# Mutations in a minibinder against a bacterial methylated-DNA--[protein]-cysteine S-methyltransferase

The binder covers a surface of this bacterial methyltransferase made up of a largely hydrophobic loop, the helices on either side of it, and the N-terminal segment. Lysines and arginines line its edges. The binder has 70 residues and three helices, with helices 1 and 3 making most of the starting contacts. All structures and binding effects here are computed predictions, not laboratory measurements.

Target sequence: MKKYPPFYQKAWKACMTIPPGQTRSYKWLAARAGNPKAARAAAIAMKNNPFAPLVPCHRVIRSDGSLGGYSGPGGIKRKMRLLRKESQRKKSNQ

Starting binder: QPGFSPNMSPREFSRLVAAAMDARDPEAYRRGIEALRRMGKRMGNEELMRLMVRRLQRILREAEEEQRAQ

This is the structural model for those sequences.
């Protein structure tokens, strides 16, 4: 039986708390997932996200503001589109 | 229904969910919920699966409300 590492699951859970229209860094995600030094592992967890866009990994970006990658359908172009659409709706509950 | 199956890969599941959300298709959402529950048994993370099911159920209800408003 294959299981994802507990850290990945914690990272996905933390990722689900990011509202539409907002972004967080991989460093933030690692800290929220319980290991603040593991930003690279958090990035890998987002790459291995089996539930995009339900787990909204498109909302996690690099600390310098660059997009990084996107594992969801449509690749980096879809990540850009989703972020642009969400930022135009300045709502915490949509 | 094509696509959603208990043995599908995570990448394949993500593609189908994204397509269902783009099409706003309640039937596809229902099949996605069923598939997600079965995948959860393989992955062994009941809490995460429960959160994911709740989110997809909310999306389904919003799509159904939208249809009734049209």
């Amino acid at each position: 039986m294959k299981k994802y590492p507990p850290f990945y699951q914690k990272a996905w859970k933390a990722c689900m708390t990011i509202p539409p229209g907002q972004t967080r860094s991989y460093k933030w995600l690692a800290a929220r997932a319980g290991n603040p030094k593991a930003a690279r592992a958090a990035a890998i967890a987002m790459k291995n996200n089996p539930f995009a866009p339900l787990v909204p990994c498109h909302r996690v970006i690099r600390s310098d503001g660059s997009l990084g990658g996107y594992s969801g359908p449509g690749g980096i172009k879809r990540k850009m589109r989703l972020l642009r659409k969400e930022s135009q709706r300045k709502k915490s509950n949509q | 229904q094509p696509g959603f199956s208990p043995n599908m890969s995570p990448r394949e599941f993500s593609r189908l969910v994204a397509a269902a959300m783009d099409a706003r298709d309640p039937e596809a959402y229902r099949r996605g919920i069923e598939a997600l529950r079965r995948m959860g048994k393989r992955m062994g993370n009941e809490e995460l699966m429960r959160l994911m099911v709740r989110r997809l159920q909310r999306i389904l209800r919003e799509a159904e409300e939208e249809q009734r408003a049209q």

Each variant is built on and compared with the working design, the best one up to that point. Mutations are always in the binder.

## Helices 1 and 3 and the adjoining loops

The first variant combines Q1->P, A18->E and L56->A. Binder Q1 has no stable contact, A18 in helix 1 lies against target P53 and P73, and L56 in helix 3 rests on target L54. Here the mutations lower predicted binding. The complex cannot be modelled with confidence, so contacts offer no explanation and no single mutation can be blamed.

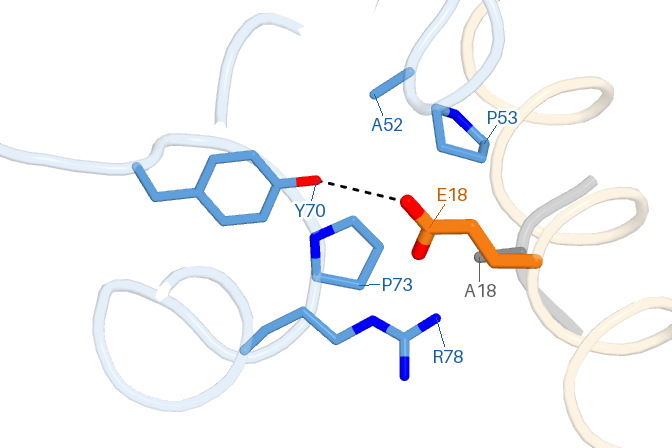
A18->E near target P53, P73 and R78, with the old side chain gray, the new one orange and target residues blue. Throughout, dashed lines are the polar contacts of just the one model drawn; some don't hold up in repeat predictions, and the text doesn't count them.

The next variant carries only Q1->P, at the binder's free N-terminus. It is predicted to bind the target about as well as the starting design. Proline makes no lasting contact either, and Q1->P alone seems unlikely to explain the previous loss.

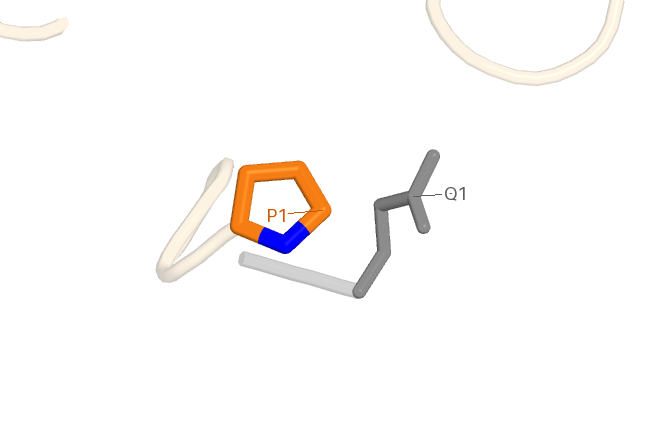
Q1->P, with the old binder overlaid on the new pose and no target residue close enough to draw.

V17->W, M49->F and R55->M come next. Binder V17 grazes target P53 and L54, and M49 contacts target F51. Binder R55 lies on target M16 and L54 and hydrogen-bonds to their backbones, close to the like-charged R59. Relative to the working design, these mutations seem to leave predicted complex formation unaffected. W17 and M55 rest on target L54, and F49 on F51, but binder D22 loses its salt bridge to target R78 and helix 1 loses some packing. Gains and losses may cancel.

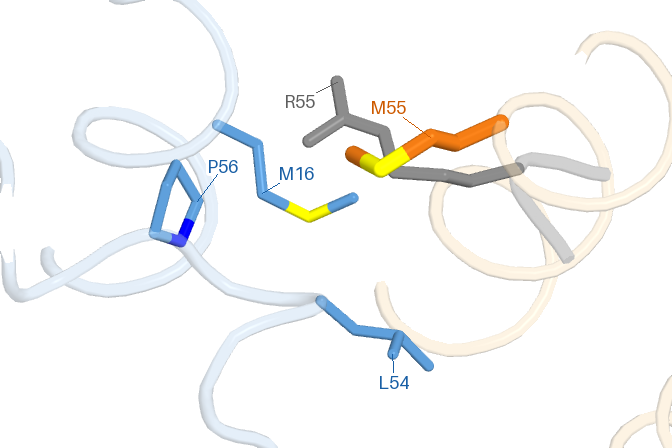
R55->M with target M16, L54 and P56.

Another variant pairs M43->V, at a loop residue touching target Y4, with R55->D. Modelling puts it on par with the working design. V43 keeps the Y4 contact, while D55 touches target M16 without the backbone hydrogen bonds. Removing a positive charge near target R59 may offset their loss.

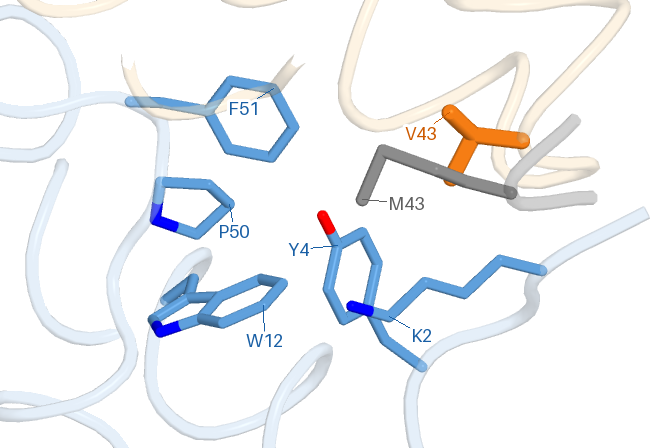
M43->V with target Y4, W12, P50 and F51.

R24->E reverses the charge of a binder loop residue that has no persistent target contact. With it, predicted binding holds steady. E24 forms a salt bridge with target K85, but such a peripheral pair may add little because water competes for both charges.

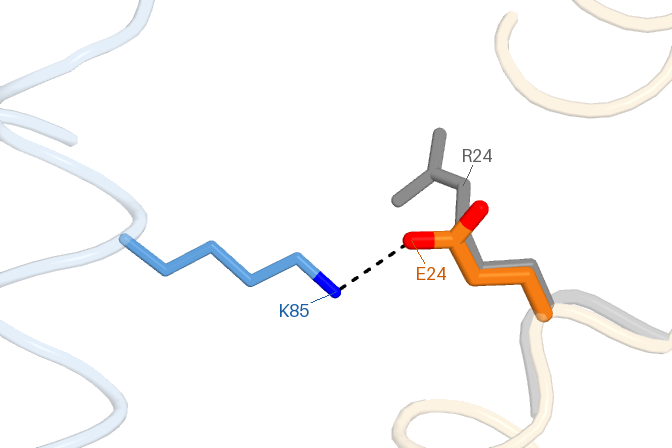
R24->E beside target K85, with the old binder overlaid on the new pose.

Q1->P and A18->E are then combined with N45->D. Binder Q1 is free, A18 touches target P53 and P73, and N45, in the loop before helix 3, hydrogen-bonds to target Q9. With these mutations, the binder is predicted to grip the target better, and all three enter the working design. P1 remains free and E18 pairs with target R78. D45 forms a salt bridge with target K13 and a backbone hydrogen bond with Q9. Acidic side chains plausibly suit these basic edges, although neither is isolated here.

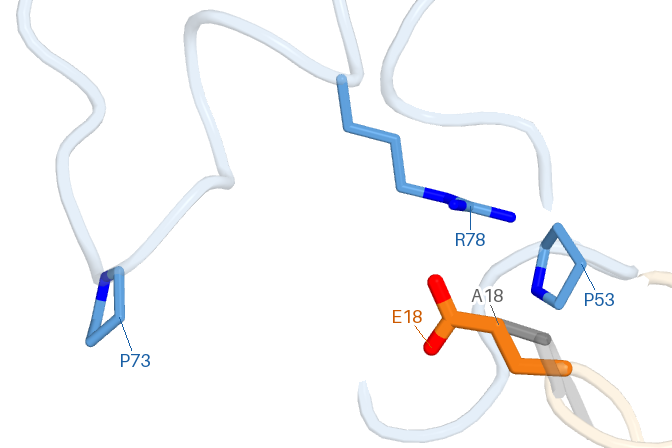
A18->E with target P53, P73 and R78.

## The central hydrophobic patch and its borders

E18->D, R42->Q and L48->W are tested together. Binder E18 pairs with target R78, R42 brushes K3, and L48 sits against target W12, K13 and F51. Here the mutations reduce predicted binding. D18 keeps its salt bridge, Q42 makes no stable contact, and W48 extends its reach to target M1, M16 and V55. However, binder D45 loses its bonds to target Q9 and K13. The bulky tryptophan may displace that loop, so wider contact need not mean a better fit.

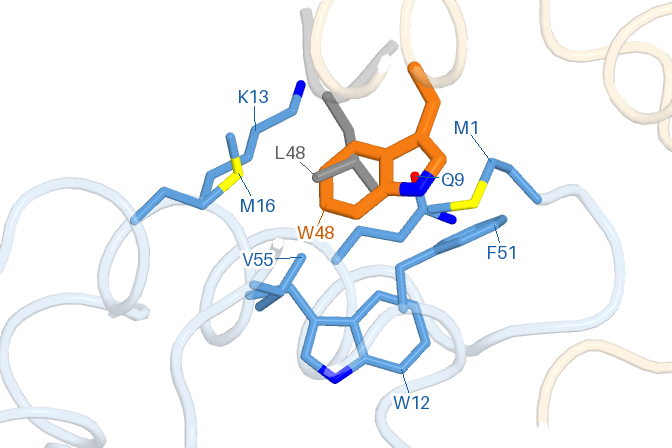
L48->W among target M1, Q9, W12, K13, M16, F51 and V55.

The following variant has R11->K, L51->F and R55->K. Binder R11 skims target P50, L51 lies on target K13 and M16, and R55 hydrogen-bonds to the backbones of M16 and L54. The variant is predicted to bind the target worse. The new residues have much the same neighbours, but K55 lacks the hydrogen bonds while keeping a positive charge near target R59. Binder F13 and V17 also come off target L54. Either change could contribute.

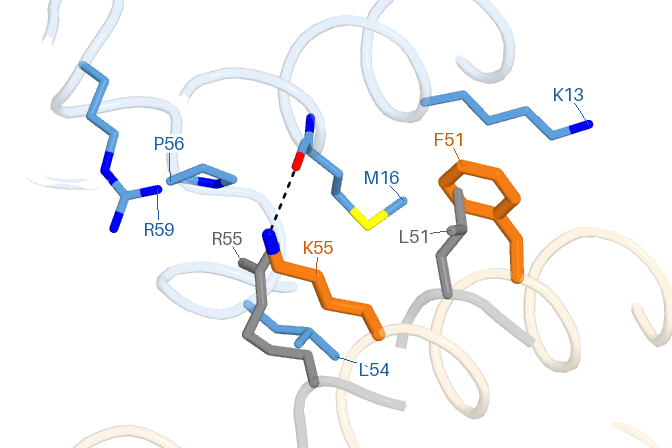
R55->K and L51->F with target K13, M16, L54 and R59.

M43->F and E47->Q are next combined with R55->M. Binder M43 now contacts target F51, E47 forms a salt bridge with K13, and R55 retains its backbone bonds. Relative to the working design, the set is predicted to disfavor complex formation. F43 stays on target F51, Q47 only hydrogen-bonds to K13, and M55 keeps just the packing on M16 and L54. Since R55->M was tolerated in an earlier combination, the lost charge pair is a plausible but unproven cause.

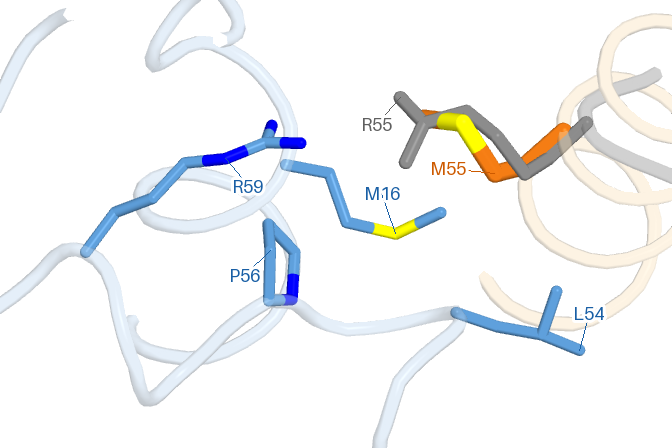
R55->M with target M16, L54, P56 and R59.

L56->T changes only the helix 3 leucine that rests on target L54. Modelling suggests a poorer binder than the working design. Threonine hardly reaches L54, and its short, partly polar side chain probably covers this hydrophobic spot less well.

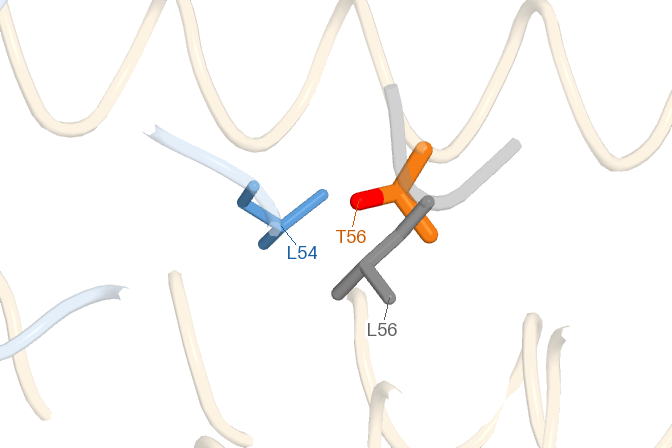
L56->T beside target L54.

M43->P replaces the binder loop methionine lying on target F51. With it, predicted binding improves, and the mutation is kept. Proline retains the F51 contact, while binder K41 gains a backbone hydrogen bond to target Y4 and L48 meets Q9. Proline restricts backbone motion and may hold the loop in a shape that suits the target.

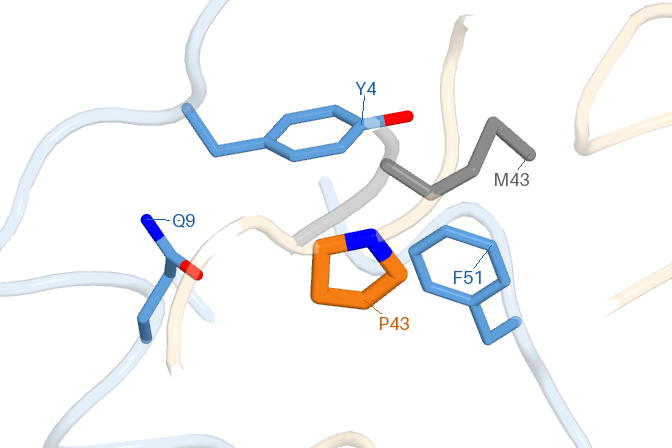
M43->P with target Y4, Q9 and F51.

L56->A, now on its own, again alters the residue against target L54. With it, the binder is predicted to grip the target far worse. Alanine still touches L54, so a simple loss of contact does not explain the drop. Together with the threonine result, it suggests that leucine's bulk matters, either for covering L54 or for supporting the binder's fold.

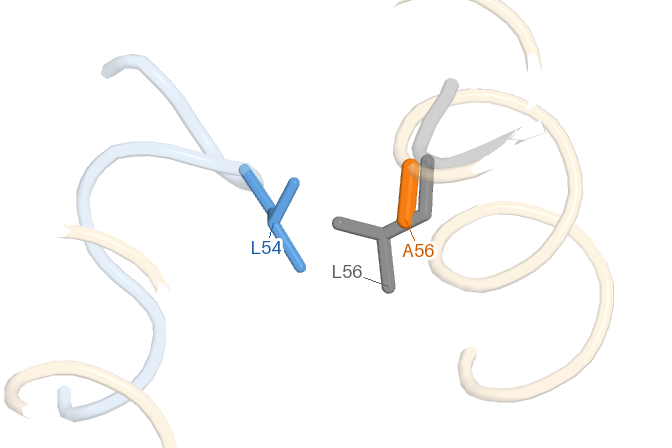
L56->A beside target L54.

L51->Q puts a polar side chain where binder leucine lies across target K13 and M16. Here the mutation sharply lowers predicted binding. No reliable pose emerges, so new contacts cannot be assessed. Weaker hydrophobic packing may matter in this particular design.

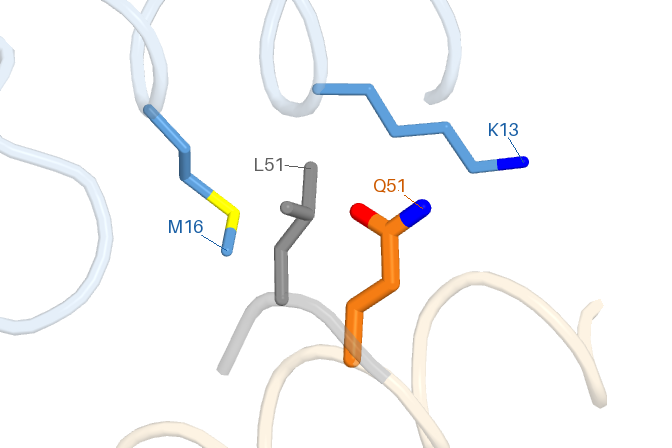
L51->Q with target K13 and M16.

## Helix 2, the adjacent loop and the interface edges

G32->A and G44->P replace two binder glycines. G32 in helix 2 has no stable target contact, and G44 makes a backbone hydrogen bond to target Q9. The variant is predicted to bind the target better and becomes the working design. A32 stays off the interface, and P44 takes over from P43 against target F51. Binder R42 now hydrogen-bonds to target K3 and Y4, while K41 loses its bond to Y4. Alanine may stabilize the helix and proline may stiffen the loop, but their contributions are not separated.

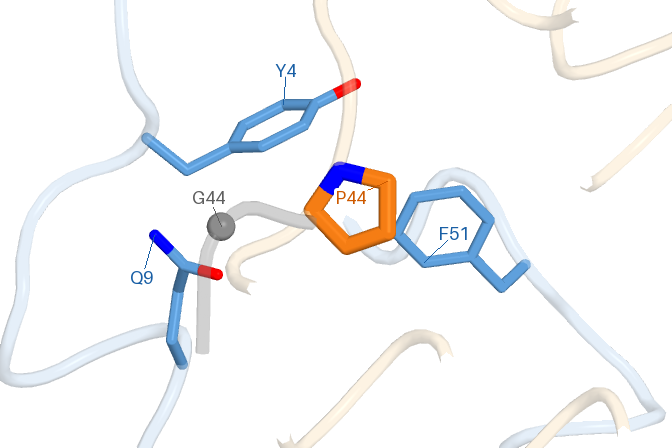
G44->P with target Y4, Q9 and F51.

E18->A restores the starting residue. At this stage binder E18 touches target P53 and L82 and pairs with R78 and R81. Relative to the working design, the reversal seems to leave predicted complex formation unaffected, and E18 stays. Alanine rests on target P53 and P73, and binder D22 loses its salt bridge to K85. These charge pairs appear dispensable here, which cautions against crediting E18 for the earlier gain.

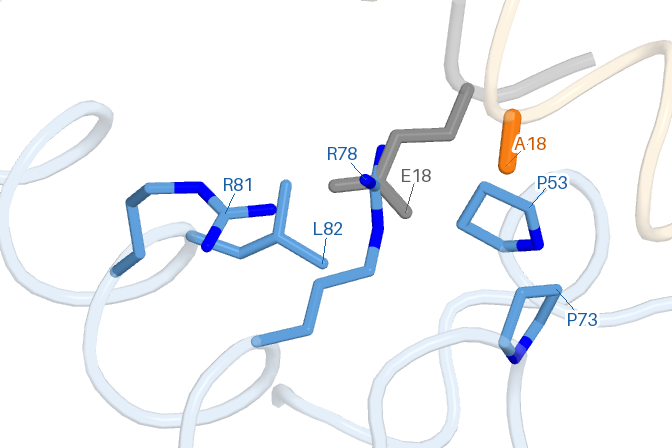
E18->A with target P53, P73, R78, R81 and L82.

L51->Q is tested again, with binder L51 still lying on target K13 and M16. This time the prediction is on par with the working design, which keeps leucine. Glutamine only grazes the same residues. The intervening G32->A and G44->P may have made the complex less reliant on this contact, so a position's tolerance can depend on the rest of the binder.

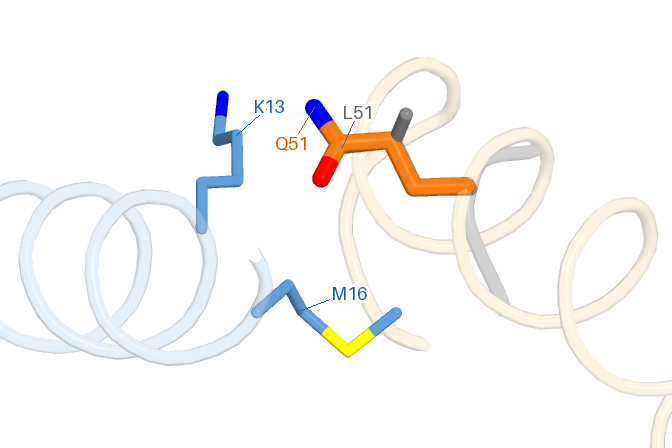
L51->Q with target K13 and M16.

R15->Q, P43->I and E47->I follow. Binder R15 brushes target R78, P43 touches M1, and E47 pairs with K13. With these mutations, predicted binding weakens. Q15 makes no stable contact, I43 meets target Y4 and F51, and I47 touches K13 without a salt bridge. Binder R42 also loses its hydrogen bond to target K3. A looser loop and the missing charge pair are both plausible causes.

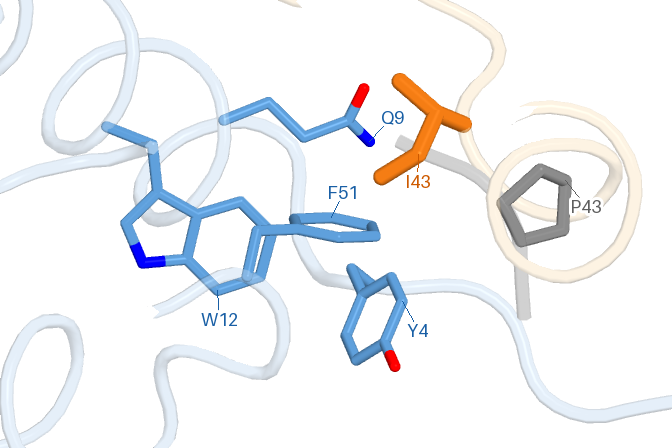
P43->I with target Y4, Q9, W12 and F51, with the old binder overlaid on the new pose.

Y29->G removes a helix 2 side chain that has no persistent target contact. With it, the binder is predicted to grip the target better, and the mutation is carried forward. G29 makes no contact either, but the binder's N-terminus joins the interface. Its P2 hydrogen-bonds to target Y4 through the backbone and touches P50, and its F4 meets target F51. Removing the tyrosine may let this tail reposition, although the contacts do not show how.

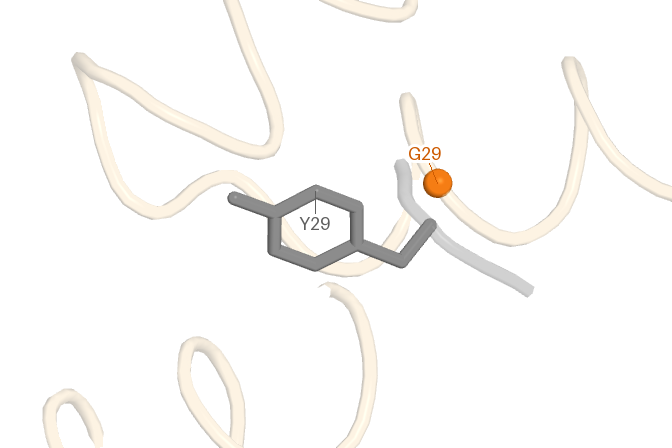
Y29->G, with no target residue close enough to draw.

S14->T, P44->A and L51->I are tested together. Binder S14 hydrogen-bonds to target R78 and the A52 backbone, P44 lies on target F51, and L51 on K13 and M16. Here the mutations lower predicted binding. T14 keeps the bond to A52 but not to R78, A44 leaves F51 and only grazes Q9, and I51 keeps leucine's partners. Losing the proline's rigidity and packing may contribute, though it is not isolated.

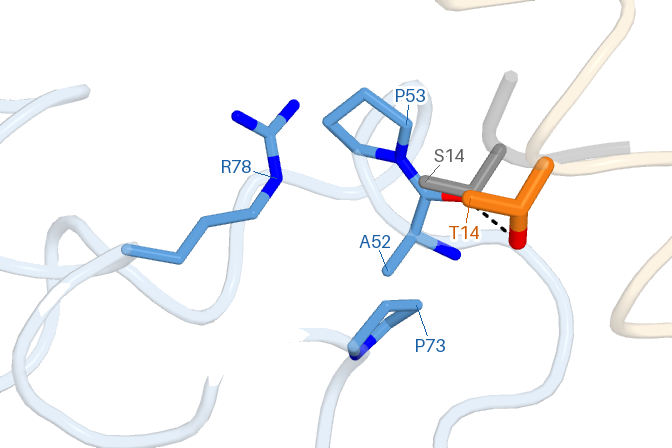
S14->T with target A52, P53, P73 and R78.

## What the target wants from a binder

The best design is the Y29->G variant, which also carries Q1->P, A18->E, G32->A, M43->P, G44->P and N45->D. It is predicted to bind far better than the starting design, and its interface is modelled with confidence.

Final binder: PPGFSPNMSPREFSRLVEAAMDARDPEAGRRAIEALRRMGKRPPDEELMRLMVRRLQRILREAEEEQRAQ

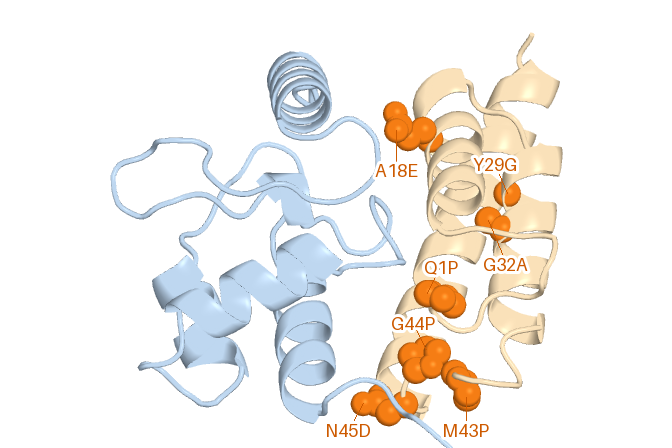
The final complex, with the target pale blue, the binder pale orange and side chains that differ from the start as orange spheres.

The predictions favor hydrophobic cover over target P50, F51, P53 and L54, supplied by binder residues including F4, P10, F13, V17, M52 and L56. Leucine at binder position 56 has the clearest support, since both smaller replacements lower predicted binding. Binder L48 and L51 extend this cover to target W12 and M16. Leucine is the safer choice at both, although the need for L51 depends on context.

The predictions also favor prolines at binder positions 43 and 44, in the loop where R42 bonds to the target's N-terminal segment, and glycine over tyrosine at position 29. Acidic D45 and E47 suit target K13, and S14 provides hydrogen bonds to target A52 and R78, though none is tested alone. Salt bridges toward target R78, R81 and K85 appear optional, and binder position 55 tolerates other residues in some combinations.

The changes to avoid, on these predictions, are shrinking L56 and, less certainly, removing the loop prolines, neutralizing E47 or placing a bulky aromatic at position 48.